# Fitting a nanobody to a GIY-YIG nuclease

This site posed a mixed chemical problem: greasy side chains lay among charged ones, across both strands and helices. A binder had to cover the former without stranding the latter away from water. The target was a GIY-YIG nuclease family protein from Dependentiae bacterium, possibly a single domain of it, and the binder was a 118-residue nanobody. Every structure and change in binding here was computed, not measured.

Target: MEFYLYILKCNDESYYIGHTENLEKRVSEHNEGLYKCYTFNRRPLKLVYTEKFTSRLEALTAERKIKKWTRQKKERLIMFGWKSFIK

Starting nanobody: QVQLVESGGGLVQAGGSLRLSCVVSGSISSVYVMGWYRQAPGKQRELVAAILDSGTTDYVDSVKGRFTISKDNAKKTVYLQMNSLKPEDTADYFCNLKIASYKIRQVWGQGTQVTVSS

Folding the sequences together gives this model.
């Protein structure tokens, strides 16, 4: 089973970071307004990054780290990928 | 259908400059990252410079201060200005687009060779 870390770009240019086992469903649900959370009033949302992990713990750990990063560091992740940060 | 055509490669002496161009055919509305990669013989392809749809740029450390990525949305063109070229910059240079959907999709150009002689 694969676990996905993902980043959505909101309509106000902010980023939302999450993880899921089903990326397509999760992104669709955010855009349809099924979650009354940060993204609800910032739709439409654009998927701008994904990374696969083999465990939920790895995906959650990456999510927790990335949430604390500066905007500049998040954007470098989007451009250069996860591997550039774990070497 | 999106296609990329690179141009501007060639042979140049160390210290010289080249400007690469990448013309995009098709829609760019879903493109969120445009980038230039390079691949030297026997090496893995590496990202050199990237630009977000917002205009934010970043570079691999080895080219910072020497290379500049830019775009012209009206011409659907991405540029890489390469200054102060070194022999280690010798590689095939590839334009790349990342297109947003429920999965990330990439489009690649055919590449343009840059050769920097000492």
């Amino acid at each position: 089973m694969e676990f996905y870390l993902y980043i959505l770009k909101c309509n106000d240019e902010s980023y939302y970071i999450g993880h899921t086992e089903n990326l397509e469903k999760r992104v669709s649900e955010h855009n349809e307004g099924l979650y009354k959370c940060y993204t609800f009033n910032r739709r439409p949302l654009k998927l701008v990054y994904t990374e696969k992990f083999t465990s939920r713990l790895e995906a959650l750990t990456a999510e927790r780290k990335i949430k604390k990063w500066t905007r500049q560091k998040k954007e470098r992740l989007i451009m250069f990928g996860w591997k550039s940060f774990i070497k | 259908q999106v296609q990329l055509v690179e141009s501007g490669g060639g042979l140049v002496q160390a210290g010289g400059s080249l400007r690469l161009s990448c013309v995009v055919s098709g829609s760019i509305s879903s493109v969120y990252v445009m980038g230039w990669y390079r691949q030297a013989p026997g090496k893995q392809r590496e990202l050199v410079a990237a630009i977000l749809d917002s205009g934010t740029t970043d570079y691999v450390d080895s080219v910072k201060g020497r290379f500049t990525i830019s775009k012209d949305n009206a011409k659907k063109t991405v540029y890489l200005q390469m200054n102060s070229l070194k022999p280690e910059d010798t590689a095939d240079y590839f334009c790349n687009l990342k297109i947003a959907s429920y999965k990330i999709r990439q489009v690649w150009g055919q590449g343009t060779q840059v050769t920097v002689s000492s």

Numbering runs sequentially along each chain, not by an antibody scheme. Every mutation was made in the nanobody, on the best design so far, called the parent.

## 1. S30N and S54R

Binder Ser30, in the CDR1 loop, had no stable partner, while Ser54 in CDR2 grazed target Lys9. The way I see it, the pair was a predicted gain for binding.

Asn30 hydrogen-bonded to target Lys46, and Arg54 lay against target Arg71 despite their like charges. Binder Ser101 also gained a backbone hydrogen bond with target Leu47. The added bonds probably helped, and this mutant became the parent.

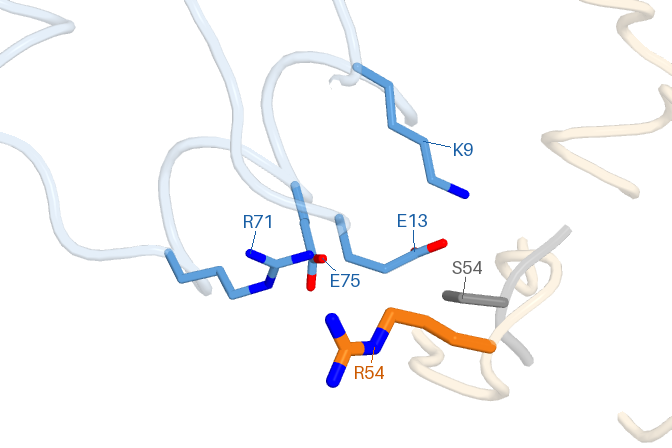
S54R near target Lys9, Glu13, Arg71 and Glu75, with the old side chain gray, the new one orange and target residues blue. Throughout, dashed lines are the polar contacts of just the one model drawn; the text follows the consensus of the predictions, so the two can differ.

## 2. S29L and T56L

Ser29 in CDR1 brushed target Lys46, and Thr56 in CDR2 hydrogen-bonded to target Glu75. Predicted affinity stayed about the same, so the parent was kept.

Leu29 found no lasting contact. Leu56 rested on target Gln72, Glu75 and Met79, while binder Tyr59 lost its backbone bond to target Arg76. Extra packing may have offset the lost hydrogen bonds.

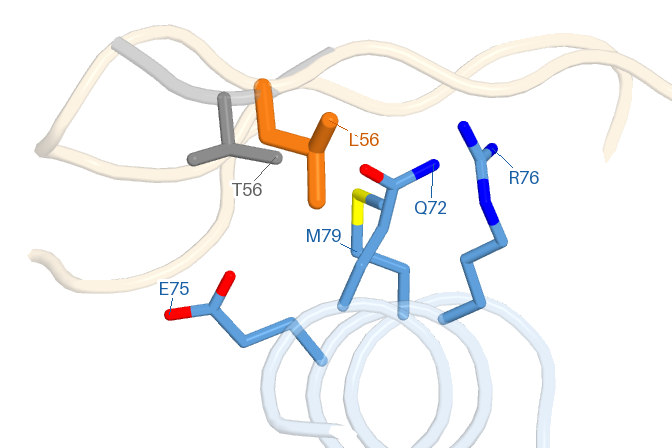
T56L beside target Gln72, Glu75, Arg76 and Met79.

## 3. I51T and D58E

In CDR2, Ile51 skimmed target Met79, while Asp58 salt-bridged target Arg76 and packed against it, Met79 and Phe80. This mutant was predicted to underperform the parent.

Both replacements kept those contacts, and binder Val33 gained packing on target Met79, so the contacts did not explain the loss.

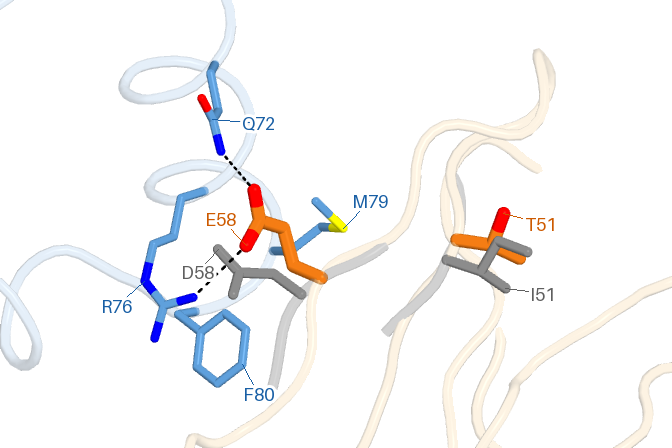
D58E and I51T with target Gln72, Arg76, Met79 and Phe80.

## 4. Y32F, R54K and I104V

Tyr32 in CDR1 sat on target Val48 and Ile78, Arg54 on target Arg71, and Ile104 in CDR3 on target Leu47, Val48 and Tyr49. I read the prediction as a loss for binding.

Phe32 kept its partners and Lys54 salt-bridged target Glu13, but Val104 no longer reached target Tyr49. Reduced hydrophobic cover was one plausible cause.

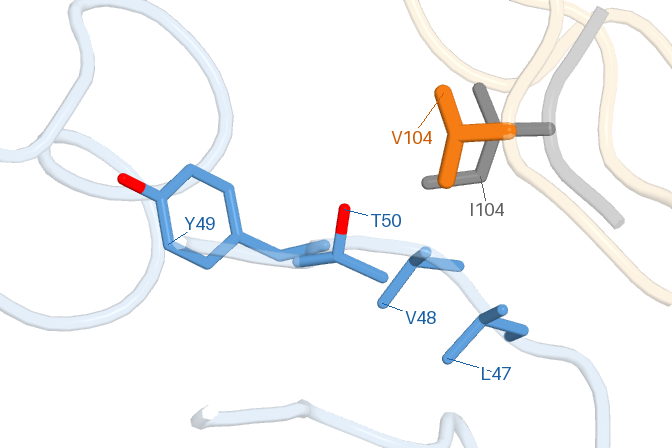
I104V against target Leu47, Val48, Tyr49 and Thr50.

## 5. Y32D, R54E, D58E and K98V

Binder Tyr32 covered target Val48 and Ile78, Arg54 met target Arg71, and Asp58 paired with target Arg76. Lys98 in CDR3 lightly touched target Ile78 and Met79. Predicted affinity went down sharply.

No reliable binding pose emerged. Putting a carboxylate on a greasy patch may have been costly, since it must shed water there, but the other mutations could share the blame.

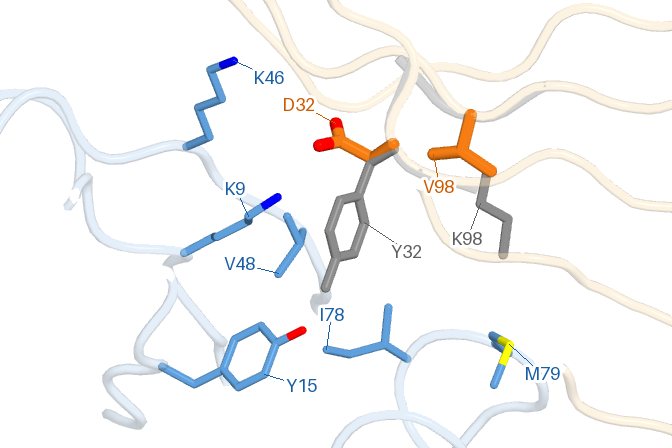
Y32D and K98V laid onto the parent's pose, near target Val48, Ile78 and Met79.

## 6. Y32F, R54H and I104R

The parent's Tyr32 touched target Val48 and Ile78, its Arg54 target Arg71, and its Ile104 the target strand from Leu47 to Tyr49. The mutant fell short of the parent in modelled binding.

Phe32 held its place, His54 hydrogen-bonded to target Lys9 and Glu75, and Arg104 bonded to target Thr50. These gains apparently could not repay the lost isoleucine packing and the broken bonds to target Lys46 and Leu47.

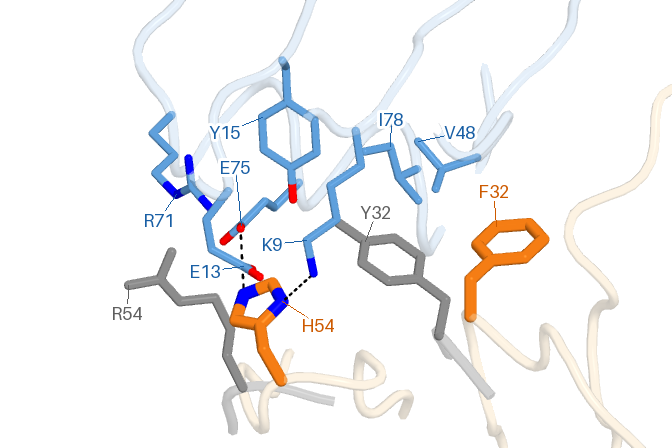
Y32F and R54H among target Lys9, Val48, Arg71, Glu75 and Ile78.

## 7. A100Y and S101F

In CDR3, Ala100 just reached target Lys46, Leu47 and Val48, while Ser101 bonded backbone to backbone with target Leu47. As I see it, the pair was a computed loss for binding.

Tyr100 covered target Leu47 through Tyr49, but Phe101 made only glancing contact. The bonds to target Lys46 and Leu47 vanished, and binder Ile104 lost much of its packing. The two rings may have crowded the loop out of position.

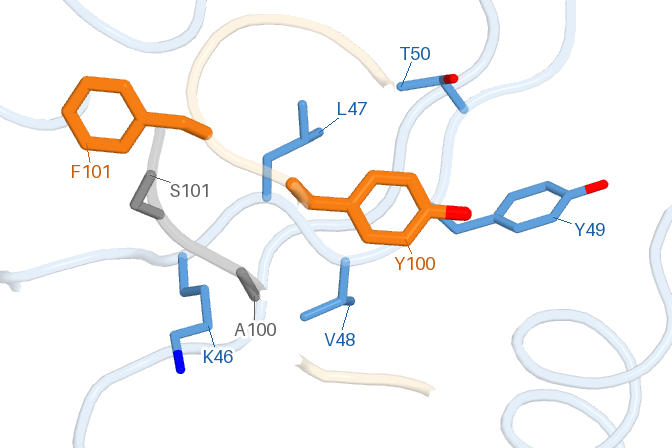
A100Y and S101F along target Lys46 through Thr50.

## 8. I51T, L52M, R54W and I104Y

Binder Ile51 grazed target Met79, Leu52 pressed on target Glu75 and Met79, Arg54 met target Arg71, and Ile104 covered target Leu47 through Tyr49. Predicted affinity dropped steeply.

Thr51 changed little, Met52 added target Ile78, Trp54 engaged target Lys9 and Tyr15, and Tyr104 shifted to target Tyr49 and Thr50. Meanwhile, binder Asp53 lost its salt bridge to target Lys9, and binder Asp58 lost packing. The added bulk perhaps disturbed the overall fit.

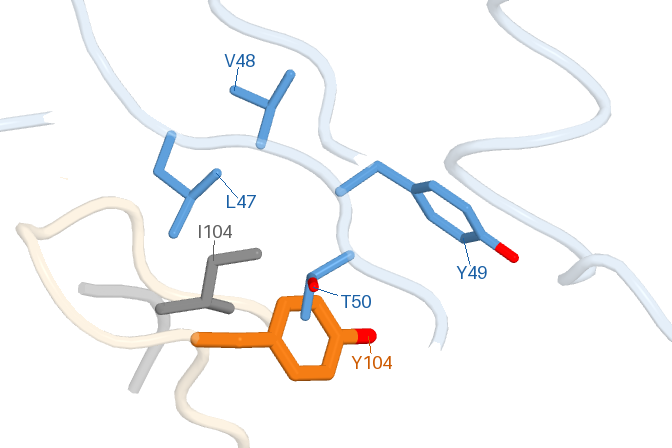
I104Y beside target Leu47 through Thr50.

## 9. A50K and I104V

Ala50 in CDR2 nestled against target Met79, and binder Ile104 lay along target Leu47 through Tyr49. The mutant was predicted to underperform the parent by a wide margin.

It could not be placed with confidence. A long, charged lysine probably suited alanine's small nonpolar space poorly, although I104V may have contributed.

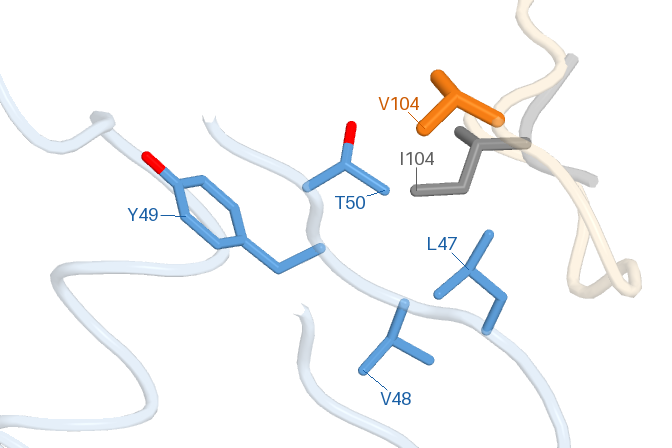
I104V laid onto the parent's pose, by target Leu47 through Thr50.

## 10. A50R, K98W and I104L

Binder Ala50 contacted target Met79, Lys98 brushed target Ile78 and Met79, and Ile104 covered the target strand. To my eye, this was a large predicted loss for binding.

Again there was no trustworthy pose. The result fitted the idea that binder position 50 lacked room for a large cation, without isolating it.

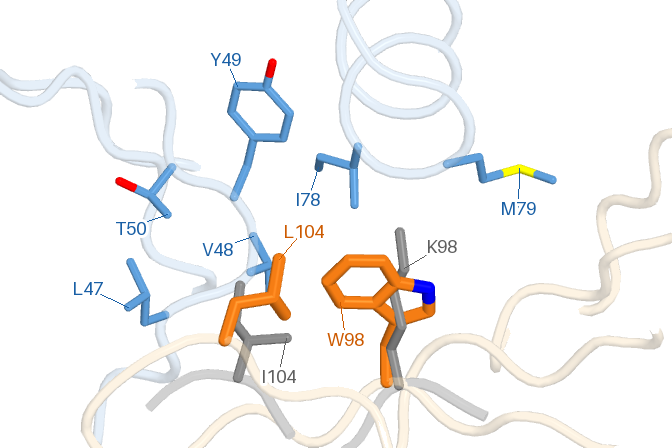
I104L and K98W with target Leu47 through Thr50, Ile78 and Met79.

## 11. V33Q, D58G and K103E

Val33 in CDR1 skimmed target Ile78 and Met79, Asp58 salt-bridged target Arg76, and Lys103 in CDR3 grazed target Glu24 and Leu47. Predicted affinity went up, making this the new parent.

Gly58 gave up the salt bridge, and Glu103 hardly touched the target. However, Gln33 and the binder's framework Leu47 both settled onto target Met79, while binder Arg54 and Thr56 gained packing on target Glu13 and Glu75, respectively. Closer seating may have outweighed the lost charge pair.

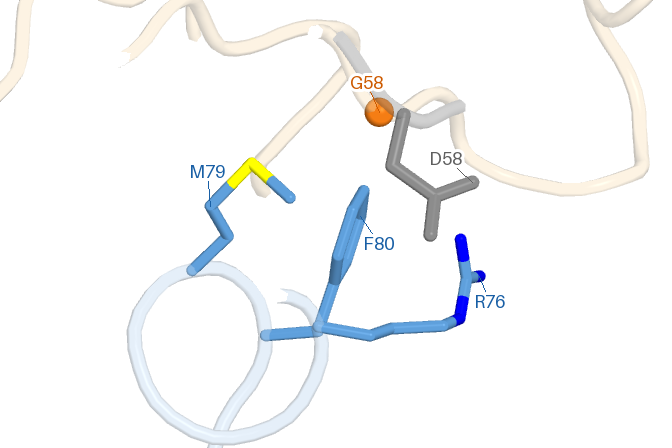
D58G facing target Arg76, Met79 and Phe80.

## 12. S101G and Q106E

In CDR3, Ser101 held its backbone bond to target Leu47, and Gln106 had no regular partner. The mutant roughly matched the parent in predicted binding and was not kept.

Gly101 preserved the bond, which needs no side chain, and Glu106 stayed unengaged, probably explaining the tie.

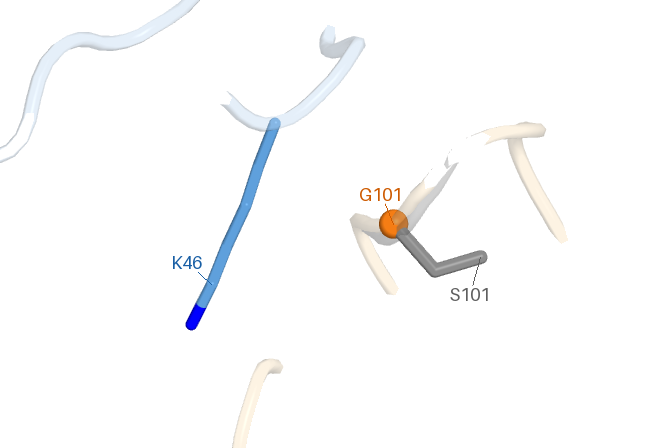
S101G near target Lys46.

## 13. R54L and Y59F

In CDR2, Arg54 leaned on target Glu13, and the backbone of Tyr59 bonded to target Arg76. The way I see it, the pair was a predicted non-event, and the parent stayed.

Leu54 and Phe59 kept the same contacts, suggesting that neither the charge nor the hydroxyl was essential.

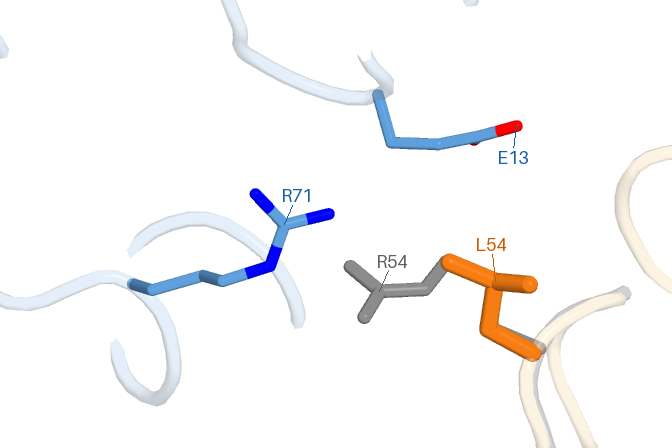
R54L with target Glu13 and Arg71.

## 14. I28V, Y32F, A100I and S101G

Ile28 in CDR1 made no consistent contact, while Tyr32 touched target Val48 and hydrogen-bonded to its backbone. Binder Ala100 met target Lys46, and Ser101 bonded to target Leu47. Predicted affinity rose, and all four mutations were carried forward.

Phe32 packed among target Lys9, Tyr15, Val48 and Ile78, and Ile100 spanned target Lys46 through Val48. Val28 stayed free, Gly101 kept the backbone bond, and binder Asp61 gained a salt bridge to target Arg76. Fuller nonpolar packing was a likely reason, though no single mutation could be credited.

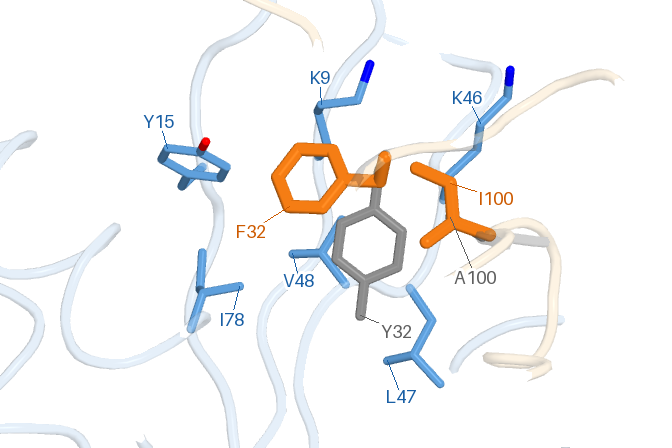
Y32F and A100I among target Lys9, Tyr15, Lys46, Leu47, Val48 and Ile78.

## 15. F32W and I104D

Binder Phe32 sat among target Lys9, Tyr15, Val48 and Ile78, and Ile104 covered target Leu47 through Tyr49. The mutant trailed far behind the parent in computed binding.

Trp32 retained only target Val48 and Ile78, Asp104 disengaged, and binder Ile100 lost target Leu47 and Val48. A short acid probably could not replace isoleucine on this hydrophobic surface, and the larger ring may also have fitted poorly.

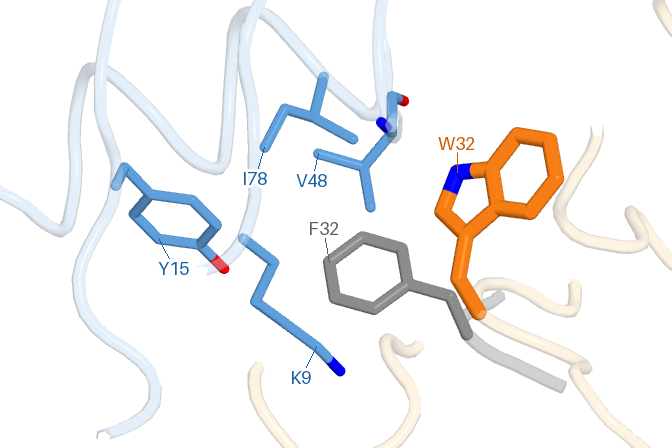
F32W with target Lys9, Tyr15, Val48 and Ile78.

## 16. R54I and Y102W

Binder Arg54 rested on target Glu13 near target Arg71, and Tyr102 in CDR3 lay on the target helix at Val27, Ser28 and Asn31. Here I see a large predicted loss for binding.

Ile54 made only faint contacts, Trp102 moved to target Glu24, and binder Phe32 lost target Tyr15. Since leucine had been tolerated at binder position 54, I suspected the tryptophan, although isoleucine's different branching could also have mattered.

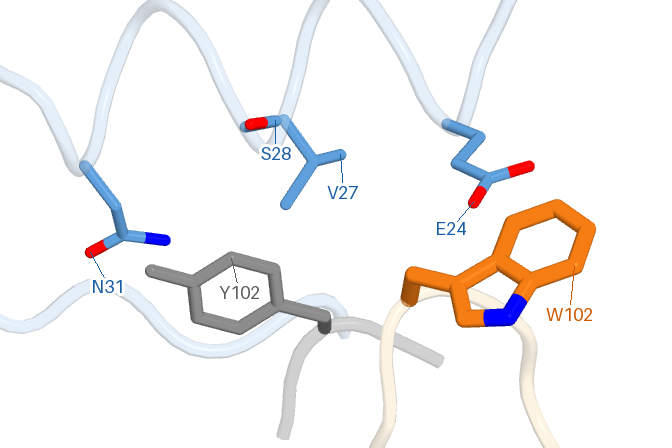
Y102W beside target Glu24, Val27, Ser28 and Asn31.

## The best design

Mutant 14 finished on top and was predicted to bind far better than the start. It carried I28V, S30N, Y32F, V33Q, S54R, D58G, A100I, S101G and K103E, and its interface was modelled with confidence.

Final nanobody: QVQLVESGGGLVQAGGSLRLSCVVSGSVSNVFQMGWYRQAPGKQRELVAAILDRGTTGYVDSVKGRFTISKDNAKKTVYLQMNSLKPEDTADYFCNLKIIGYEIRQVWGQGTQVTVSS

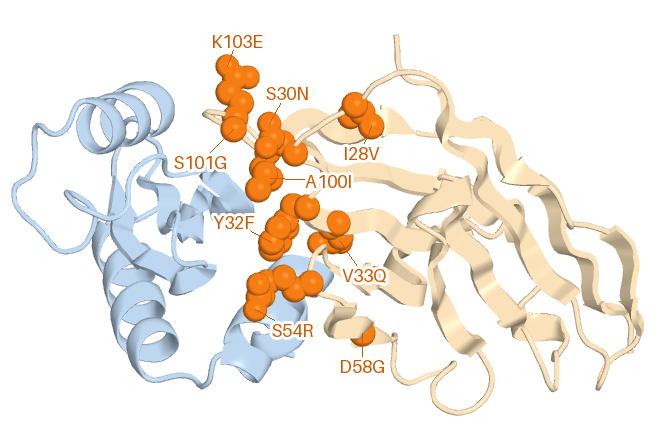
The whole final complex, with the target pale blue, the binder pale orange and side chains that differ from the start as orange spheres.

## What this target wants

The predictions favored well-fitted hydrophobic cover in two places. Along target Lys46 through Tyr49, that meant the binder's aromatic Phe32 and branched Ile100 and Ile104, supported by hydrogen bonds from its Asn30 and its backbone at 101. Around target Met79, it meant the binder's small Ala50, nonpolar Leu47 and Leu52, and uncharged Gln33.

At the edges, the best model paired binder Asp53 and Asp61 with target Lys9 and Arg76, and laid binder Tyr102 on a target helix. Binder position 54 accepted arginine or leucine, and position 58 needed no salt bridge.

The predictions disfavored mutants with long cations at binder position 50, acids at 32 or 104, paired aromatics at 100 and 101, or tryptophan at 32 or 102. Every mutant that replaced binder Ile104 also fared worse. These mutations always came with others, so the warnings describe patterns rather than isolated effects.